# Designing a nanobody against PilT

The target is the bacterial twitching motility protein PilT, or possibly one domain of it.

Target sequence: MILLDTHTWVWWLTHPEKVSLSAQQTIKQATKEGEVGISAISCWEVAMLVAKGRLGFSVDVEAWVEKALSLGEMKLLELTPQIAIRATRLPGDFHGDPADRFLISTAMTHGIVLVTKDEAIHKYPHCRSIW

Starting nanobody, numbered sequentially like the target: QVQLVESGGGLVQAGGSLRLSCAASGATSSIKLMTWFRQAPGKEREFVAAVQPPFGAKTYLPSVKGRFTISRDNAKNTVYLQMSSLKPEDTAVYYCGGSKLLYSREPEDYDYWGQGTQVTVSS

A model of the two together, with the target as the first chain:
Amino acid sequence: MILLDTHTWVWWLTHPEKVSLSAQQTIKQATKEGEVGISAISCWEVAMLVAKGRLGFSVDVEAWVEKALSLGEMKLLELTPQIAIRATRLPGDFHGDPADRFLISTAMTHGIVLVTKDEAIHKYPHCRSIW
Amino acid sequence: QVQLVESGGGLVQAGGSLRLSCAASGATSSIKLMTWFRQAPGKEREFVAAVQPPFGAKTYLPSVKGRFTISRDNAKNTVYLQMSSLKPEDTAVYYCGGSKLLYSREPEDYDYWGQGTQVTVSS
């Protein structure tokens, strides 16, 4: 299993050409042999971007999320109390926004790779990440 | 077993138009992605266009973007390729590929193939 960050999830379903070749191969492999994880925090991030006018869909965001998660290979990973608390206690120095901390915490708790373009996450040595 | 059948190829003058169809039959619930590829003589099979689930996102080879339009009729399990402003360089056998993946440009990721339909664009 792998974890997609929010932008990678949206791009993979709407503009896959924006996903790097390396990330595409990782997602394809996870589809064939495992599952593609999506965090509940990514559902919140998509909704916030729509509310702020920074992201738009032809349908309501709730319908978009429901349809995106209906794909059999997409696995919703819940924001558990453990993941939420660990997001405040990440080892080392990471000064990203709350959503990034939740994604890192989710990936580390499940022992999985985070697929993200974010350079700050790539520089963070305690979370495996790819792009 | 899944079967893909392409149709709509032919001979056309440069600047002309053609519409290709690819109909899927059989155990089609196992196919998520249906994609157009083409292969010119002496060349490798190359990606042309895809329309991916669940939102119908469309992706094109840069050299055909703006000239070709892909679409899918899910009720008929059929994808179409509307080709306009055709050039001699578009001459190829056009293939429909079927995959369990949501997206790929790589022929190796496609489990099912049609027999192809010839498109010839004369100058």

Every structure here is a computer model, and every outcome is a prediction drawn from the modelled interface rather than a measurement.

## CDR2 and CDR3 contacts

Trial 1 combines P54I and E106D. Pro54 in CDR2 lies against the target's Lys67 and Leu71, while Glu106 in CDR3 only grazes its Lys28. The variant comes out far behind in the prediction, so the starting design remains the parent sequence, the one each trial modifies and is compared with. Both new residues keep their partners, but the binder's Gln52 loses contact with target Pro16, perhaps because CDR2 shifts.

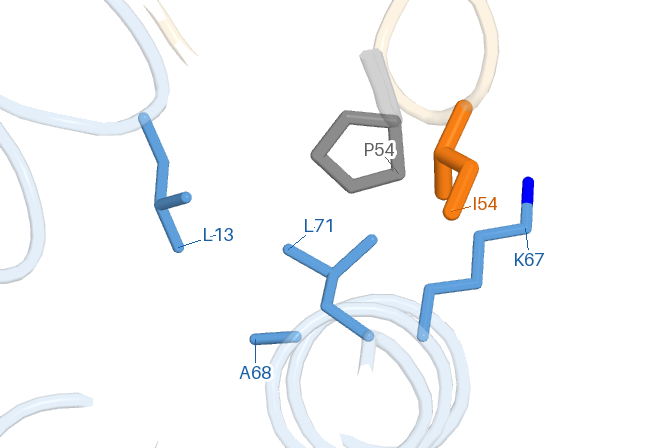
P54I beside target Leu13, Lys67, Ala68 and Leu71, with the old side chain gray, the new one orange and target residues blue. In every panel, a dashed line is a polar contact in that particular model; the discussion ignores those that don't recur across predictions.

Trial 2 makes T59V and E106G at the margins, where Thr59 brushes the target's Pro16 and Glu17, and Glu106 its Lys28. Predicted affinity falls sharply. No reliable binding pose emerges, which such faint contacts do not explain.

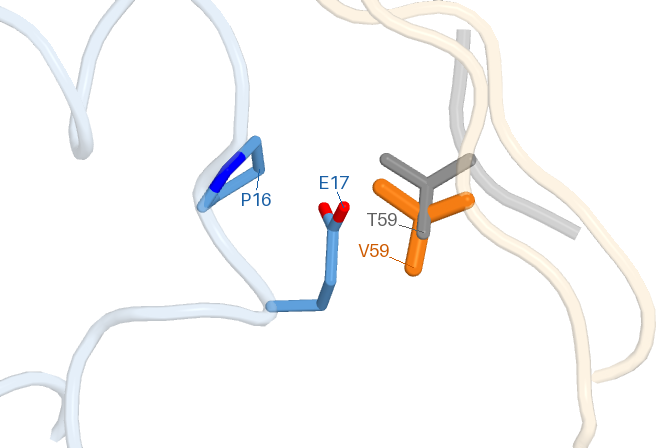
T59V with target Pro16 and Glu17.

Trial 3, L102P, replaces a CDR3 leucine resting on the target's Leu71 and Glu73. The modelled interface deteriorates. Proline touches target Thr31 instead, and the binder's Thr59 settles against Pro16. The short ring probably cannot cover the surface that leucine reaches.

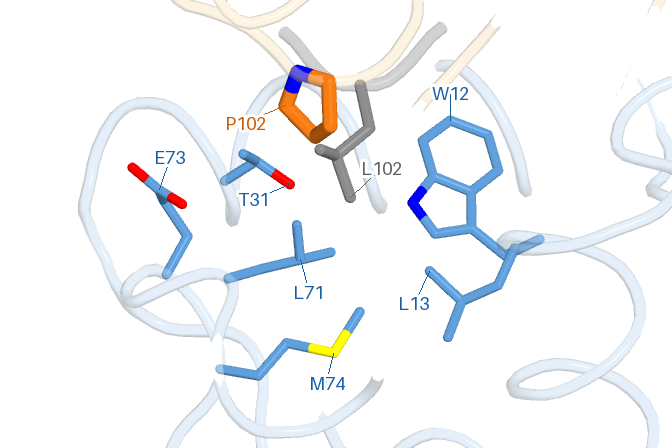
L102P among target Trp12, Thr31, Leu71 and Glu73.

Trial 4 pairs F55W with L101G. Phe55 nestles among the target's Leu13, Trp64, Lys67 and Ala68, and Leu101 lies along its Lys28, Thr31 and Lys32. This design finishes well behind in the prediction, with its placement uncertain. Tryptophan may crowd the first patch, or glycine may leave the second bare.

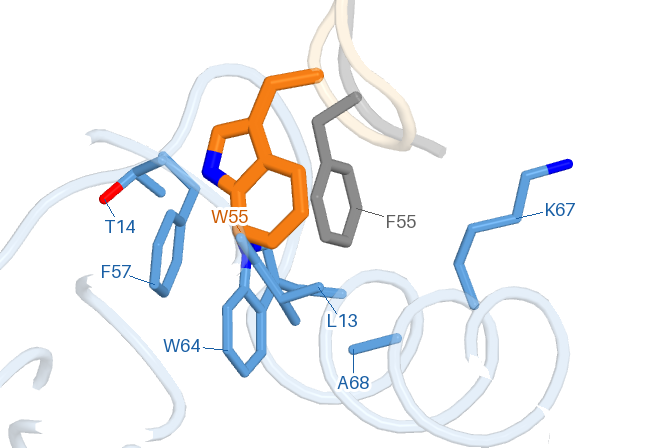
F55W near target Leu13, Trp64, Lys67 and Ala68.

In trial 5, S104D changes a serine that touches and hydrogen-bonds to the target's Lys28. Predicted affinity drops steeply, and the model finds no dependable pose. An acid beside a lysine looks attractive, but the site may have room only for a small hydroxyl.

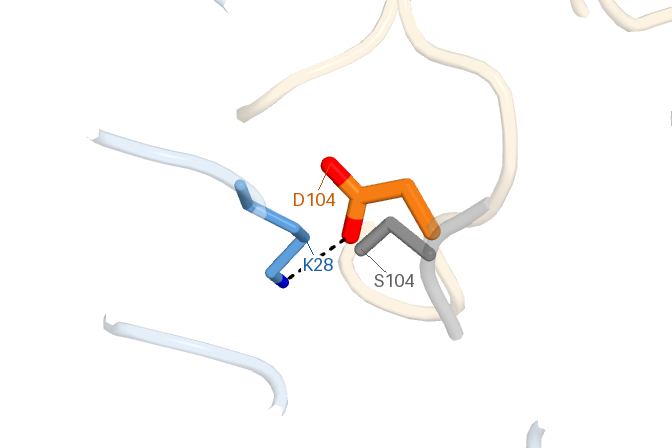
S104D opposite target Lys28.

Trial 6 introduces P54Q and F55E, changing neighbours that together cover the target's Leu13, Trp64, Lys67, Ala68 and Leu71. The modelled interface deteriorates badly, leaving no convincing complex. Polar side chains are costly to strip of water and probably suit this largely nonpolar patch poorly.

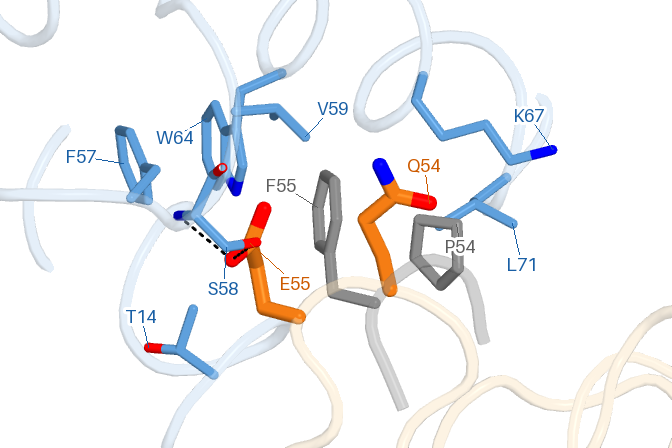
P54Q and F55E near target Trp64, Lys67 and Leu71.

Trial 7 joins F55P to D109W. Phe55 covers the patch around the target's Trp64, and Asp109 forms salt bridges with its Lys28 and Lys32. The pair comes out far behind in the prediction and cannot be placed reliably. Losing either the aromatic packing or the charge pairing could account for this.

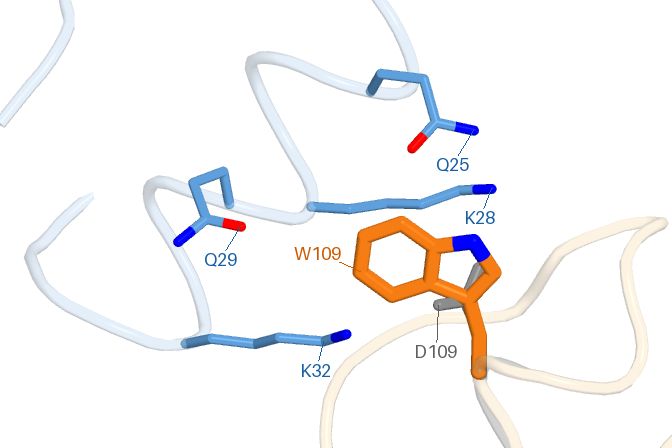
D109W laid onto the parent's pose, with target Lys28 and Lys32.

Trial 8 tests P54I alone, again replacing the proline against the target's Lys67 and Leu71. Predicted affinity falls a long way. Isoleucine keeps both partners, and the binder's Phe55, Thr59 and Leu102 gain contacts with target Leu71, Pro16 and Trp12, respectively, although Gln52 again leaves Pro16. Added contacts do not ensure a better design, and proline's contribution may be the backbone shape it imposes.

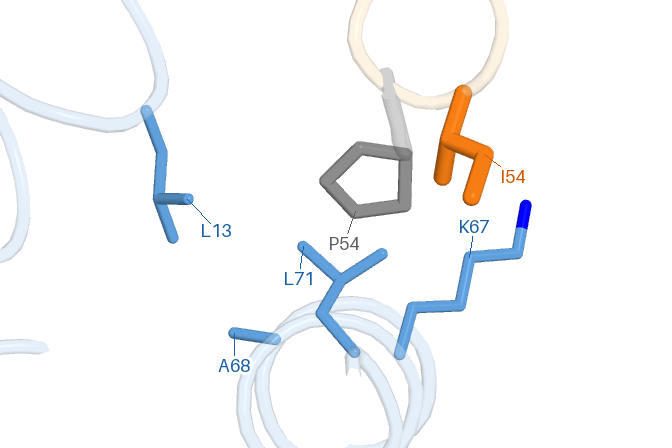
P54I with target Leu13, Lys67, Ala68 and Leu71.

## The charged partners and the Trp12–Pro16 surface

Trial 9 combines L102I, at the contact with the target's Leu71 and Glu73, and D109Y, at the salt bridges to its Lys28 and Lys32. The modelled interface deteriorates greatly, and no trustworthy pose remains. Tyrosine removes the negative charge and isoleucine branches closer to the backbone, so either could be responsible.

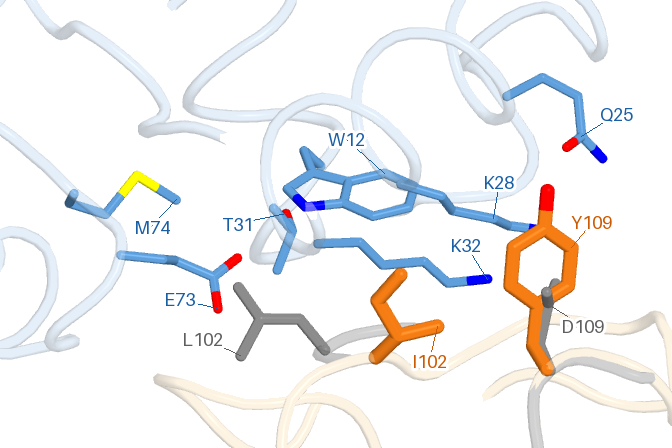
L102I and D109Y laid onto the parent's pose, with target Trp12, Lys28, Lys32 and Glu73.

Trial 10 makes K32R and Q52N. The binder's Lys32, in CDR1, forms a salt bridge with target Glu73, while Gln52 hydrogen-bonds to the backbone of the target's Trp12 and touches its Pro16. Predicted affinity rises, and this variant becomes the parent sequence.

Arg32 preserves the salt bridge, and Asn52 keeps the Pro16 contact without the hydrogen bond. Pro54 gains packing against target Leu13 and a backbone hydrogen bond to Lys67, and Thr59 meets target Glu17, though Asp109 loses its bridge to the target's Lys32. The shorter amide may let CDR2 sit closer, or arginine may hold the glutamate better; the trial cannot separate them.

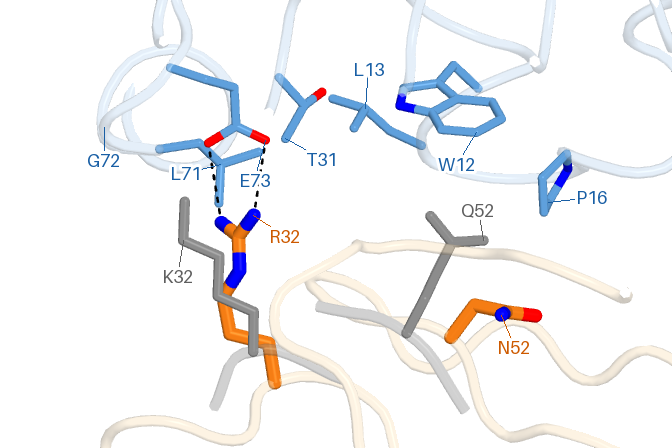
K32R and Q52N with target Trp12, Leu13, Pro16 and Glu73.

Trial 11 applies S104N and D109E to the serine and aspartate that both bond to the target's Lys28. The result is far behind in the prediction, without a credible pose. Polarity and charge are preserved, but both side chains grow, suggesting that reach matters around this lysine.

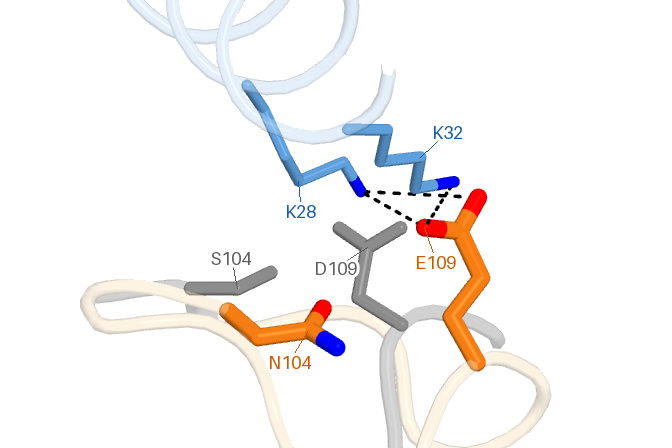
S104N and D109E beside target Lys28 and Lys32.

Trial 12 pairs Y103F with R105K. Tyr103 rests on the target's Trp12, Pro16 and Gln24, whereas Arg105 scarcely reaches its Lys28. Predicted affinity falls. Phenylalanine keeps all of tyrosine's partners, Lys105 makes no lasting contact, and Thr59 leaves target Glu17. The missing hydroxyl or the missing arginine could matter, but the contacts do not settle which.

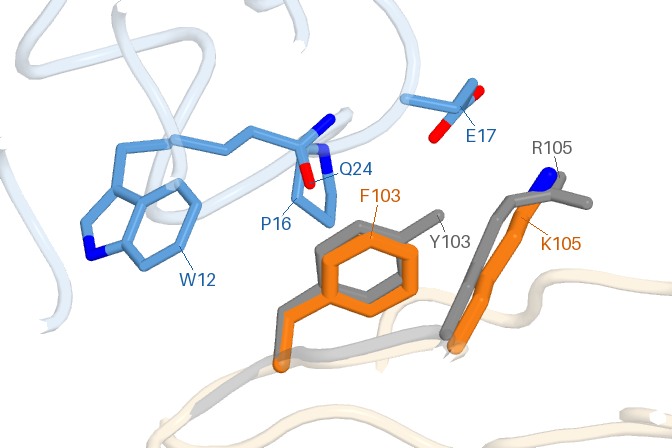
Y103F and R105K with target Trp12, Pro16, Glu17 and Gln24.

Trial 13 makes E106D alone, shortening the glutamate that grazes the target's Lys28. Predicted affinity holds about level, and the parent sequence is retained. Aspartate offers the same charge and the same faint contact. Together with trial 8, this points to P54I as the main cost in trial 1, although the parent has since changed.

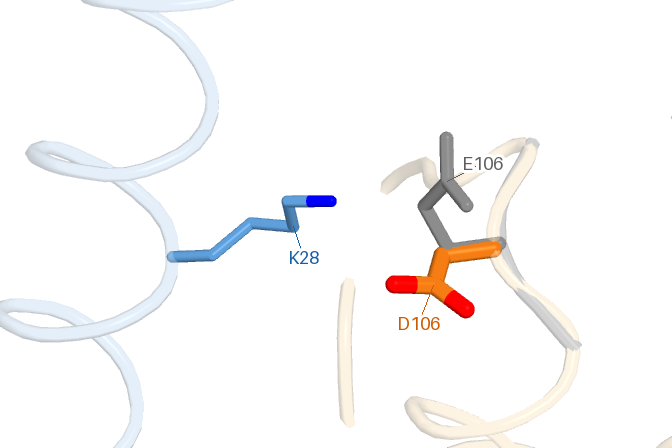
E106D near target Lys28.

## CDR2 and its surroundings

In trial 14, A57L enlarges an alanine lying against the target's Thr14. The modelled interface deteriorates. Leucine contacts target Pro16 instead, while Pro54 loses target Leu13 and Thr59 loses Glu17. The added bulk probably nudges CDR2 away from the surface.

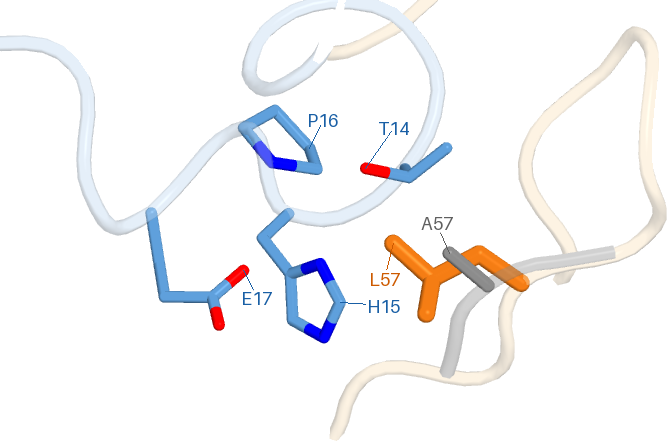
A57L beside target Thr14, His15, Pro16 and Glu17.

Trial 15 changes two aromatic residues through F55L and Y103H. Phe55 sits among the target's Leu13, Trp64, Lys67 and Ala68, and Tyr103 covers its Trp12, Pro16 and Gln24. Predicted affinity plunges, and the binder's position becomes uncertain. Leucine lacks a flat ring and histidine is smaller and more polar, so both patches may be poorly filled.

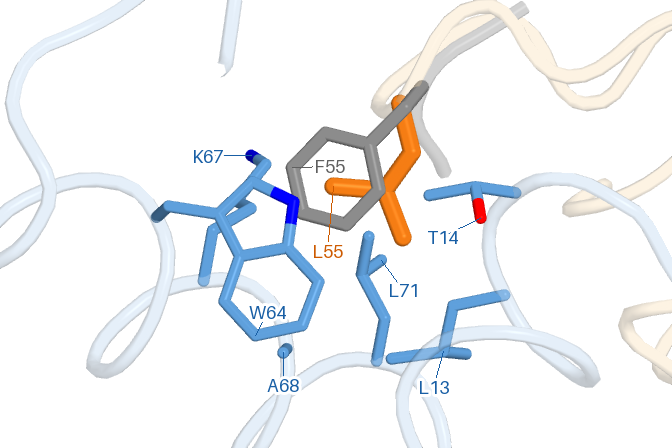
F55L with target Leu13, Trp64, Lys67 and Ala68.

Trial 16 combines F55A and D109G, at the contact with the target's Trp64 patch and the salt bridge to its Lys28. The design comes out far behind in the prediction, with no well-defined complex. Removing both the ring and the charge probably weakens separate anchors, though their shares are unknown.

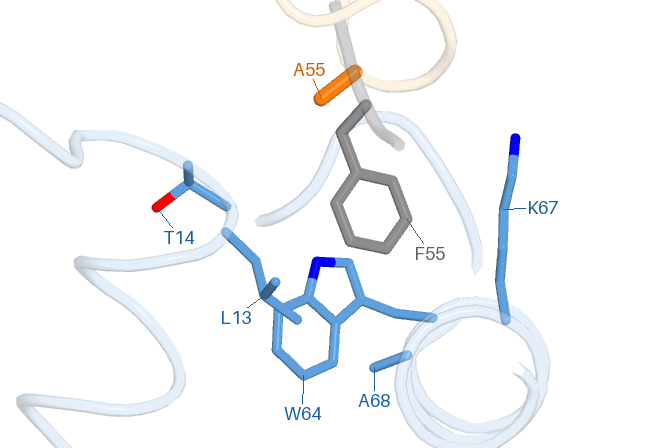
F55A laid onto the parent's pose, with target Leu13, Trp64, Lys67 and Ala68.

Trial 17, P53I, replaces a proline that only skims the target's Leu13. The modelled interface improves, and the mutation is carried into the parent sequence. Ile53 has no persistent target contact itself, but Asn52 gains a hydrogen bond to the backbone of target Leu13, and Phe55 extends onto Leu71. Meanwhile, Pro54 gives up its packing on target Leu13 and Lys67, and Leu102 leaves Leu71. The benefit appears indirect: releasing this proline's constraint may let neighbouring residues sit more favorably.

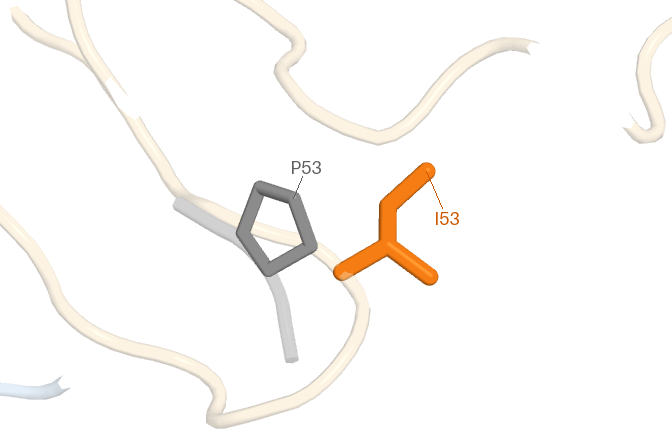
P53I, with no target residue close enough to be drawn.

Trial 18, R32G, removes the CDR1 side chain that pairs with the target's Glu73. Predicted affinity falls, so Arg32 stays. Glycine makes no stable contact, and Phe55 loses target Leu71. The salt bridge probably contributes directly and may also steady the nearby CDR2 packing.

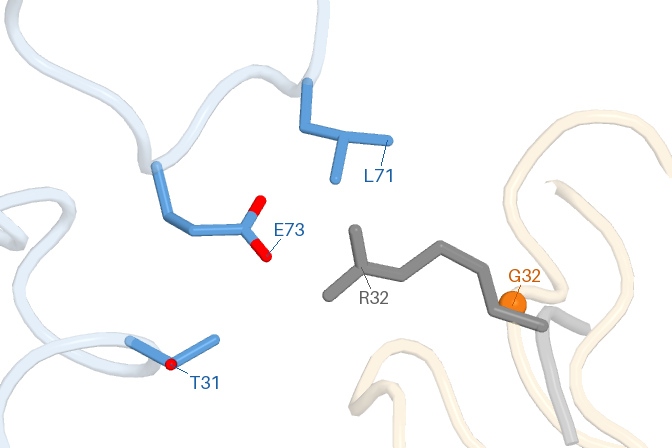
R32G with target Thr31, Leu71 and Glu73.

## The interface as a whole

The best design is the one from trial 17, carrying K32R, Q52N and P53I. It comes out far ahead of the starting nanobody in the prediction, and its interface is modelled with confidence.

Final sequence: QVQLVESGGGLVQAGGSLRLSCAASGATSSIRLMTWFRQAPGKEREFVAAVNIPFGAKTYLPSVKGRFTISRDNAKNTVYLQMSSLKPEDTAVYYCGGSKLLYSREPEDYDYWGQGTQVTVSS

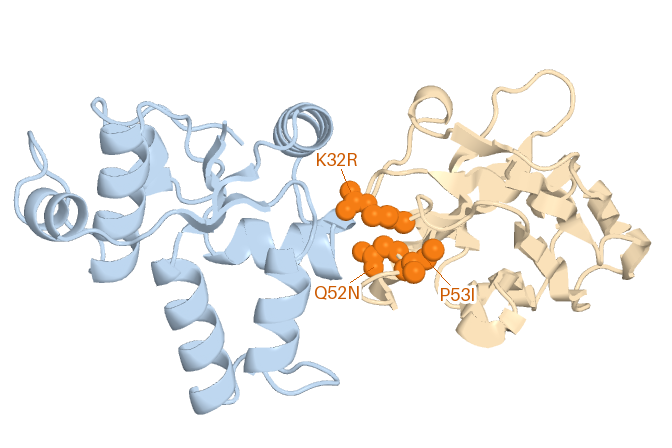
The whole final complex, with the target pale blue, the binder pale orange and side chains that differ from the start as orange spheres.

In CDR2, the predictions favor Phe55 against the target's Leu13, Trp64, Lys67, Ala68 and Leu71. Beside it, Pro54 touches target Leu71 and makes a backbone hydrogen bond to Lys67, while position 53 does better with isoleucine than proline. The short amide of Asn52 bonds to the target's Leu13 backbone, a small Ala57 fits against its Thr14, and Thr59 covers its Pro16 and Glu17.

In CDR3, they favor keeping nonpolar Leu101 against the target's Lys28 and Thr31, Leu102 against its Trp12, and aromatic Tyr103 across its Trp12, Pro16 and Gln24. Target Lys28 is best served by the small hydroxyl of Ser104 and the short acid of Asp109. Target Glu73 calls for a positive partner, supplied by Arg32 in CDR1.

The single mutations to avoid, according to the predictions, are isoleucine at 54, leucine at 57, proline at 102, aspartate at 104 and glycine at 32. Every variant that replaces Phe55 or Asp109 also does much worse, although each carries a second mutation, so the case for keeping those two residues is consistent but indirect.